Student: The target is guanylate kinase from Gemmatimonadota: MKSFAVAICAPSGTGKTTVARALVRGGADLLFSVSATTRPARVGEQAGVDYHFVGRDEFEAMIAGGELLEWAEVHGELYGTPRANLERAERDGKLLILDIDVQGAQQVVTARPDTVTIFLLPPSLGALLERLRNRESEDEVRLRQRLETAQRELERLDAFEYVVVNDRLEETVARVGSIIAAERQRRDRQAEQLAALGRRLREDLERERR

The starting design is a 68-residue minibinder: DEEEIYDKAYYLFELWYEGKGKEFKEEFIELLRSEKDQQKIIMSIAAENMDEEDYDVMEELYEKVKAE

Tutor: Every structure and every verdict on binding here comes from computation, not from experiment.

Student: The first mutant is E48D+E59P. Binder Glu48 forms a salt bridge with target Arg21, packs on Val49 and hydrogen-bonds through its backbone to Arg21 and Asp50. Binder Glu59 lies against target Arg42 and Val43. What happens?

Tutor: The pair is predicted to be severely damaging, so the starting sequence remains the working design. No reliable complex emerges. Aspartate may be too short to reach Arg21, and proline may disrupt helix 4, but their effects cannot be separated.

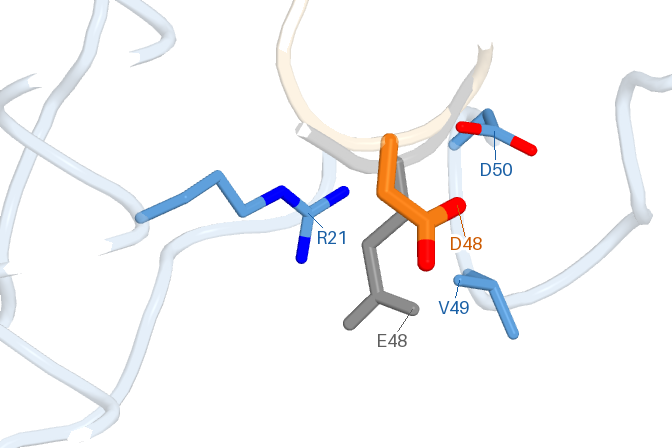
E48D beside target Arg21, Val49 and Asp50, with the old side chain gray, the new one orange and target residues blue. Each close-up shows one of several predicted models, with close polar atoms joined by dashes; some don't hold up in repeat predictions, and the text doesn't count them.

Student: What about E14V+D56E? Binder Glu14 grazes target Leu169, and binder Asp56 pairs with target Arg42.

Tutor: They are predicted to be tolerated, without a gain, and are not kept. Val14 still only brushes Leu169. Glu56 retains the salt bridge and packs on Arg42, so either acid seems to serve there.

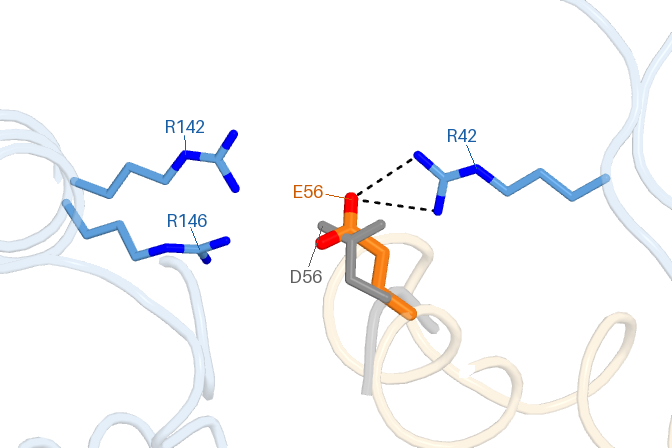
D56E with target Arg42, Arg142 and Arg146.

Student: And E53P+E59K? Both sit in the binder's helix 4, Glu53 against target Arg135 and Glu59 against Arg42 and Val43.

Tutor: This mutant is far inferior by the score and has no dependable bound pose. It removes two acids and adds a positive charge facing target arginines, which plausibly spoils the electrostatic match. Proline could also disturb the backbone.

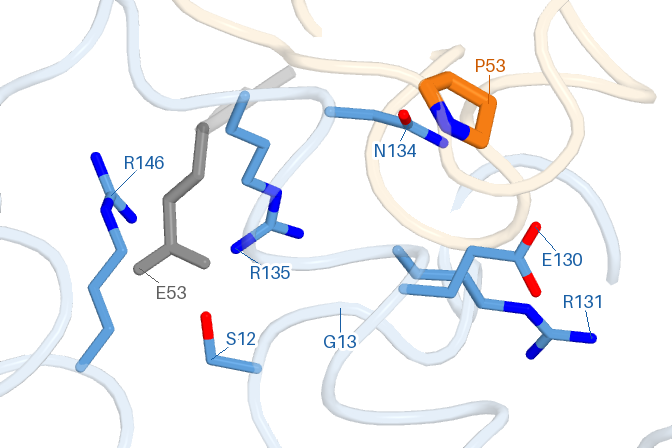
E53P, overlaid on the working design's pose, near target Ser12, Arg135 and Arg146.

Student: How does E52K+D54E fare? Binder Glu52 has a salt bridge to target Arg39 and hydrogen bonds to Arg42, Tyr51 and Tyr79. Binder Asp54 pairs with target Arg135.

Tutor: It is computed to be strongly unfavorable. Lys52 finds target Glu45 and Asp50 but gives up Arg39 and the tyrosine hydrogen bonds, while Glu54 switches to Arg146. The new salt bridges apparently cannot replace the original network, though either mutation could be responsible.

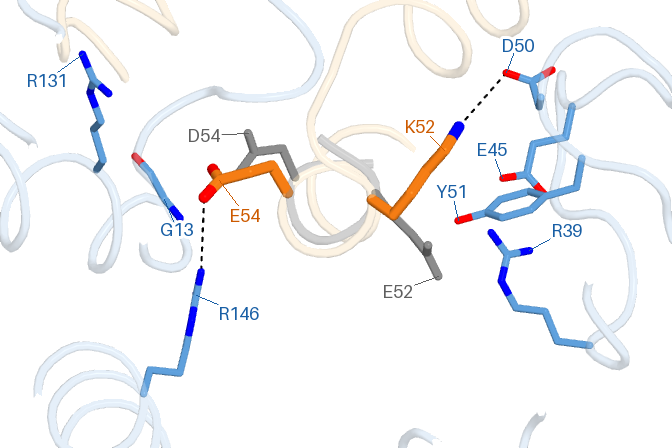
E52K+D54E among target Arg39, Glu45, Asp50, Tyr51 and Arg146.

Student: K36P changes a binder loop residue that has no steady contact with the target. Does it matter?

Tutor: It is predicted to be neutral and is left out. Pro36 makes no steady contact either, and a loop probably accommodates proline more readily than the middle of a helix does.

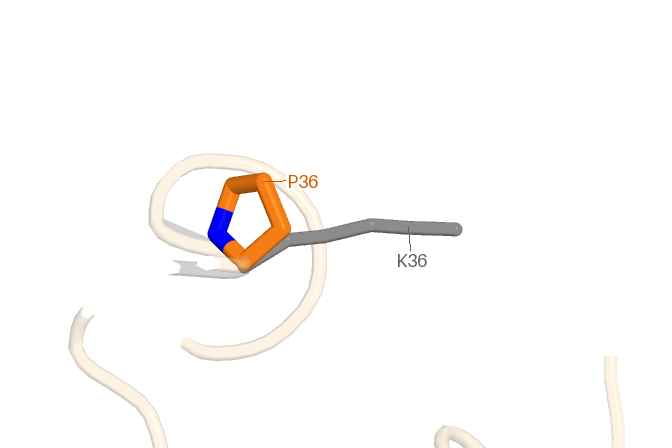
K36P, with no target residue near enough to show.

Student: What does D56E do alone, given binder Asp56's salt bridge to target Arg42?

Tutor: It is about level by the score, so the working design stands. Glu56 pairs with both Arg42 and Arg142, while binder Glu59 loses its packing on target Val43. An extra salt bridge need not improve a prediction.

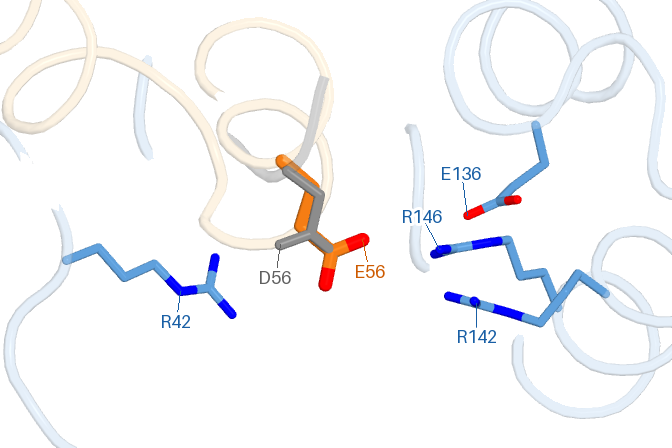
D56E with target Arg42, Glu136, Arg142 and Arg146.

Student: Now E53K+D54A. Both binder acids rest on target Arg135, and Asp54 forms a salt bridge with it.

Tutor: This is predicted to be highly damaging, and no convincing complex forms. Alanine cannot make the bridge, and lysine would bring like charge toward Arg135. Together they suggest that this patch needs negative charge.

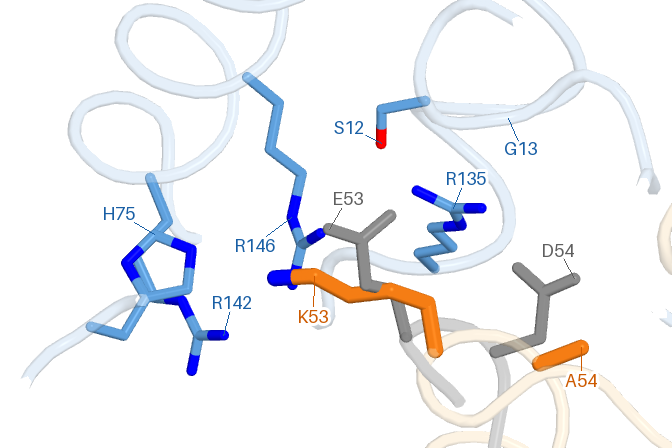
E53K+D54A, overlaid on the working design's pose, near target Arg135, Arg142 and Arg146.

Student: What of S44T? Binder Ser44, in helix 3, hydrogen-bonds to target Gln46 and the backbone of Gly44.

Tutor: It is predicted to be tolerated, with no advantage, and is not adopted. Threonine keeps the bond to Gly44 and packs on Gln46 instead of hydrogen-bonding to it, apparently an even trade.

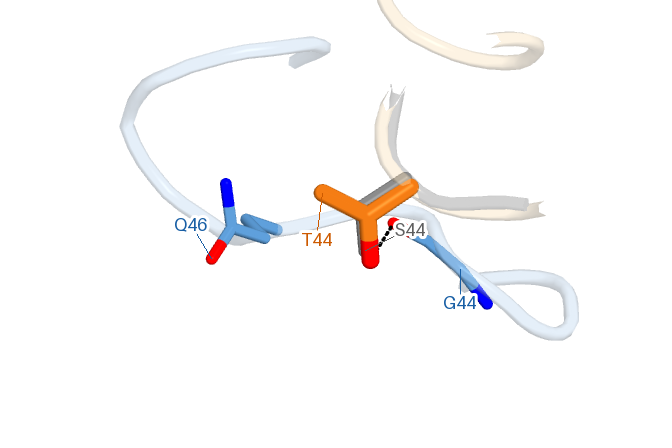
S44T beside target Gly44 and Gln46.

Student: K40R+S44R changes that serine again, along with binder Lys40, which leans on target Val43. How does it compare?

Tutor: It is computed to be neutral, and the working design is unchanged. Arg40 has no steady contact, while Arg44 leaves Gly44 but packs on and hydrogen-bonds to Gln46. This edge of the interface seems to accept polar side chains of quite different sizes.

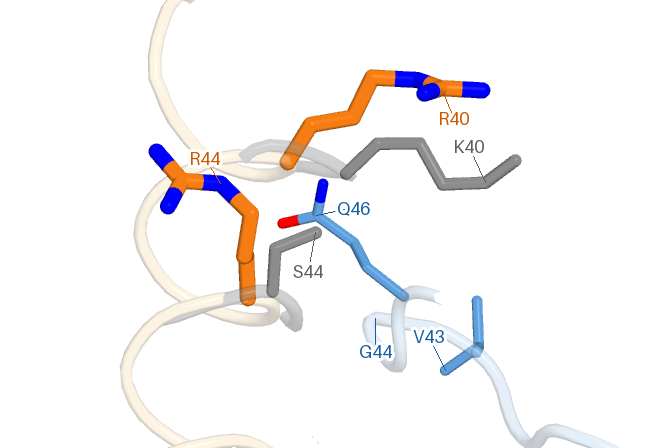
K40R+S44R with target Val43, Gly44 and Gln46.

Student: And E14S, in helix 1, where binder Glu14 only skims target Leu169?

Tutor: It is computed to be favorable and becomes the working design. Ser14 packs on Leu169, binder Tyr10 gains target Ala22, and binder Tyr17 moves from target Val19 and Asn166 toward Gly13 and Thr14. A small side chain may let the helix settle differently. Removing the charge is probably not the whole reason, since the mutant with valine here gained nothing.

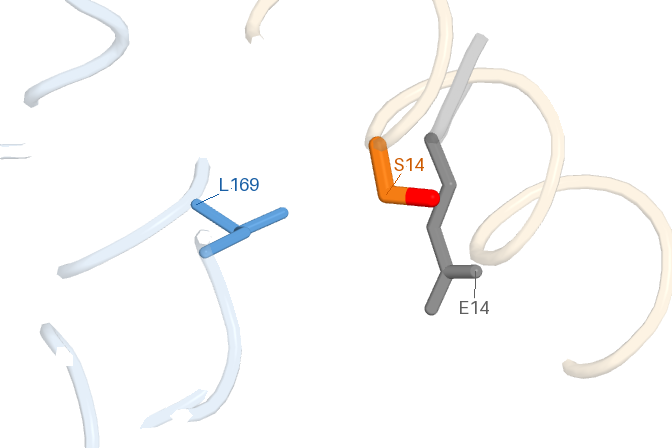
E14S beside target Leu169.

Student: What about N49Y? Binder Asn49 now hydrogen-bonds to target Thr18 through its backbone.

Tutor: It is predicted to be tolerated but no better, so it is dropped. The backbone bonds survive, as one might expect when only the side chain changes. Tyr49 packs on target Arg21, but binder Glu18 loses contacts with target Arg168 and Leu169, perhaps offsetting that.

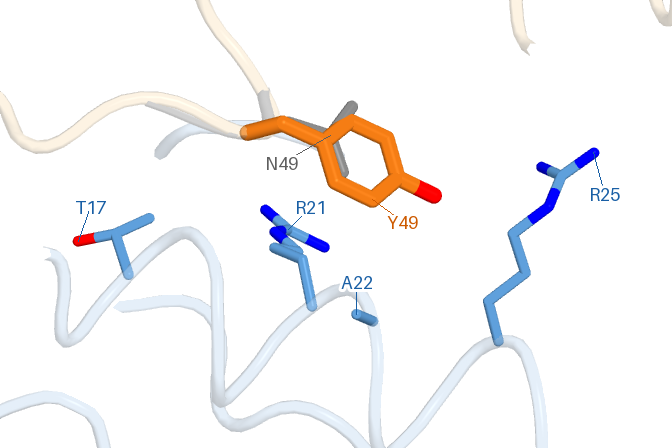
N49Y near target Thr17, Arg21, Ala22 and Arg25.

Student: F24A+M58F alters binder helices 2 and 4, where neither residue steadily touches the target. What is the result?

Tutor: The mutant is superior by the score, and both mutations join E14S in the working design. Neither new residue contacts the target. Elsewhere, binder Phe13 gains target Thr18, binder Ala47 gains Gly44 and binder Glu53 hydrogen-bonds to Ser12, while Ser14's packing on Leu169 is among the losses. Repacking within the binder may shift its helices, but the contacts do not establish the cause.

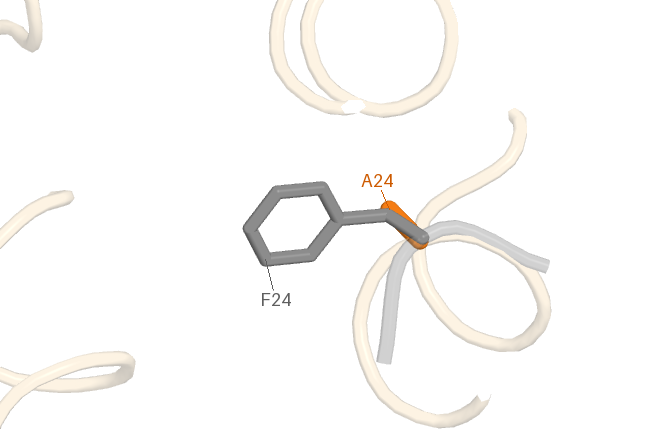
F24A, with no target residue within drawing range.

Student: How about Y6H+E59Y? Binder Tyr6 packs on target Arg25, and binder Glu59 packs on target Val43 and hydrogen-bonds to its backbone.

Tutor: The pair is computed to be unfavorable and is discarded. Both new rings keep the packing, but Tyr59 lacks the hydrogen bond, and binder Glu52 loses its backbone bond to target Arg42. Every mutant replacing Glu59 so far has fared worse, which hints that the acid matters, although each carries a second mutation.

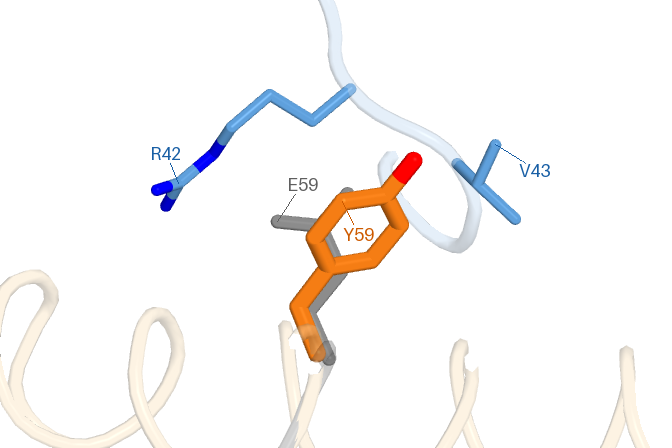
E59Y with target Arg42 and Val43.

Student: Then K22Y+E53M? Binder Lys22 just brushes target Asn134. Binder Glu53 now hydrogen-bonds to target Ser12 and pairs with Arg135 and Arg146.

Tutor: It is far inferior by the score. Tyr22 has no steady contact. Met53 packs on Ser12 and Arg135, with a backbone bond to the latter, but cannot form salt bridges. Lost charge is a likely cause, consistent with the proline and lysine mutants here, though none isolates position 53.

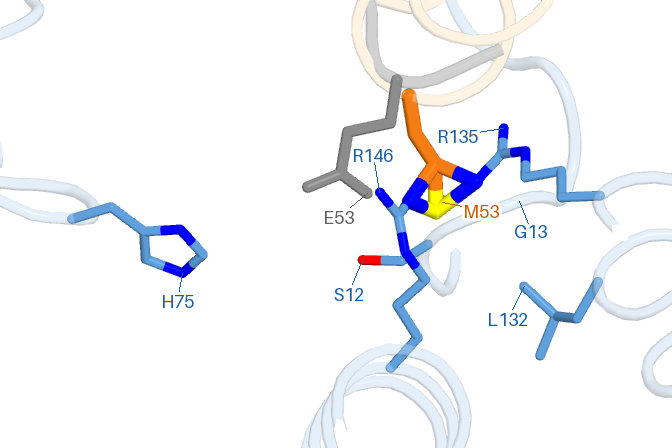
E53M near target Ser12, Arg135 and Arg146.

Student: E18R reverses the charge of binder Glu18, which packs on target Arg168 and forms a salt bridge with it. What follows?

Tutor: It is computed to be neutral and is not carried forward. Arg18 still packs on Arg168, despite the like charge, and pairs with target Asp167. Having both an acid and a base nearby may let this site accept either charge.

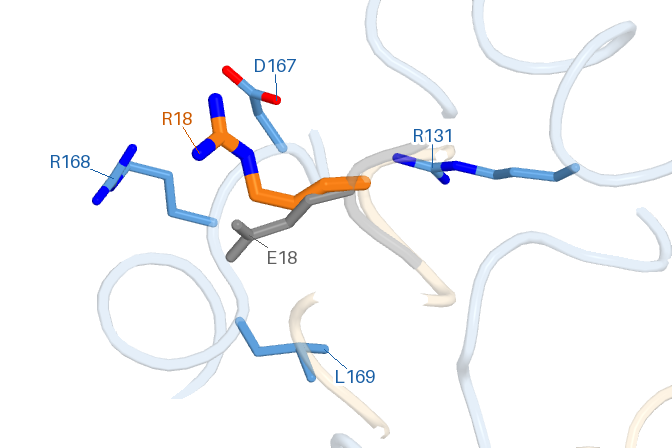
E18R with target Arg131, Asp167, Arg168 and Leu169.

Student: And W16N+G19H? Binder Trp16 rests on target Asn134, and the binder's loop residue Gly19 grazes target Glu130.

Tutor: The combination is predicted to be very damaging. Asn16 hydrogen-bonds to Asn134 and His19 packs on target Ala127 and Arg131, but binder Tyr10, Phe13 and Tyr17 lose packing on target Ala22, Thr18 and Gly13, respectively. Losing either the large ring or glycine's backbone freedom might unseat helix 1.

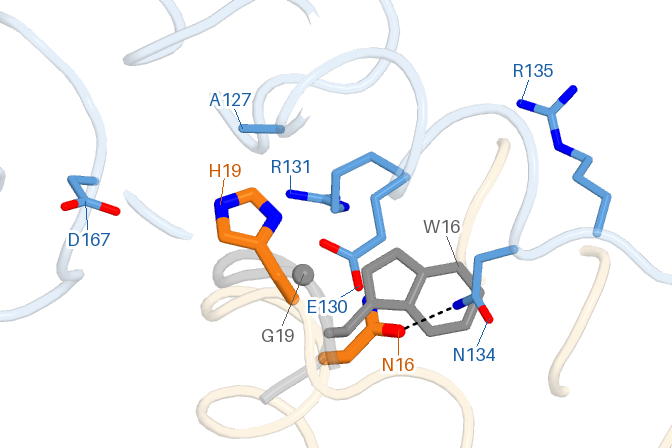
W16N+G19H near target Ala127, Glu130, Arg131 and Asn134.

Student: What does E18F+M50L give? Binder Glu18 pairs with target Arg168, while binder Met50 lightly touches target Thr17 and Thr18.

Tutor: It is inferior by the score, so the working design holds. Phe18 spreads over target Arg131 and the stretch from Asn166 to Leu169, and Leu50 remains in light contact. The salt bridge at 18 is gone, as is binder Glu53's to target Arg146. Broad packing may be a poor substitute for the pairing that glutamate and arginine both offer, though M50L could contribute.

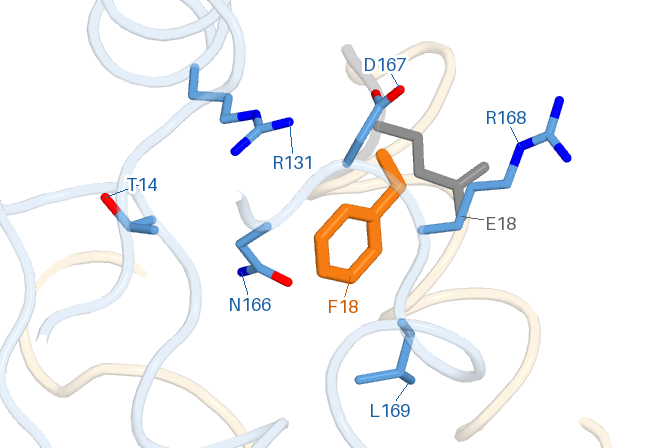
E18F with target Arg131, Asn166, Asp167, Arg168 and Leu169.

Student: How does Y10W+S44N fare? Binder Tyr10 packs on target Ala22 and Leu169, and binder Ser44 hydrogen-bonds to target Gln46.

Tutor: It is predicted to be advantageous, and both mutations are kept. Trp10 retains those partners and extends to Thr18 and Glu170. Asn44 hydrogen-bonds to the backbone of Gly44 and packs on Gln46. The larger ring plausibly covers this partly nonpolar surface better, but neither mutation appears alone, so the credit cannot be divided.

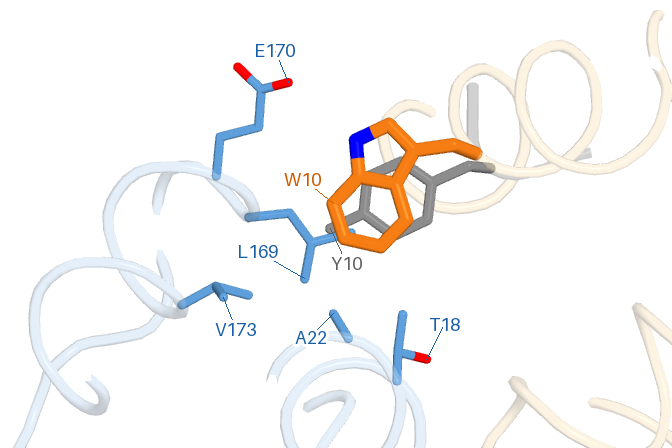
Y10W with target Thr18, Ala22, Leu169, Glu170 and Val173.

Student: Which design is best overall?

Tutor: That last mutant, carrying Y10W+E14S+F24A+S44N+M58F. It is far superior to the start by the score, with a confidently predicted interface. Its sequence is: DEEEIYDKAWYLFSLWYEGKGKEAKEEFIELLRSEKDQQKIIMNIAAENMDEEDYDVFEELYEKVKAE

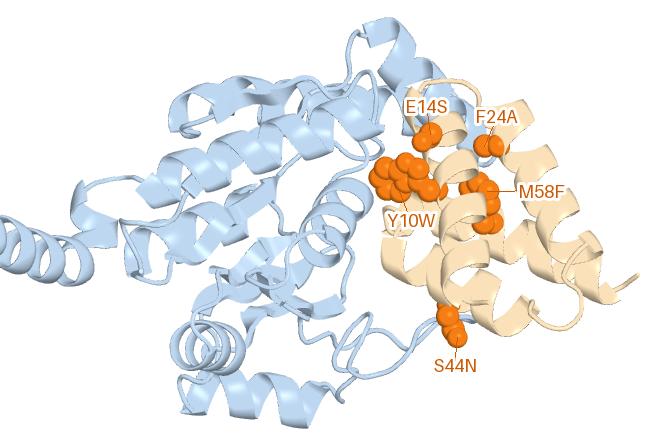
The final complex, with the target pale blue, the binder pale orange and side chains that differ from the start as orange spheres.

Student: So what does this target want from a binder?

Tutor: The predictions favor an acidic face against its arginines. Binder Glu48 meets target Arg21, Glu52 meets Arg39, Glu53 meets Arg135 and Arg146, Asp54 meets Arg135, and either acid at 56 meets Arg42. Binder Asp51, never varied, hydrogen-bonds to the target backbone from Gly15 to Thr17, and binder Tyr55, Glu59 and Tyr62 gather around target Val43.

On helix 1, they favor aromatic packing, with binder Trp10 over target Ala22 and Leu169, Phe13 and Tyr17 at Thr18, and Trp16 at Asn134. A small serine suits binder position 14, and Ala24 with Phe58 appears to help indirectly. Position 18 accepts either charge, and 44 accepts varied polar residues.

They argue against removing or reversing the charges at binder 52 to 54, replacing Glu59, putting proline in helix 4, or changing Trp16 and Gly19 together. These warnings all come from paired mutations, so they are firmer about regions than about single residues.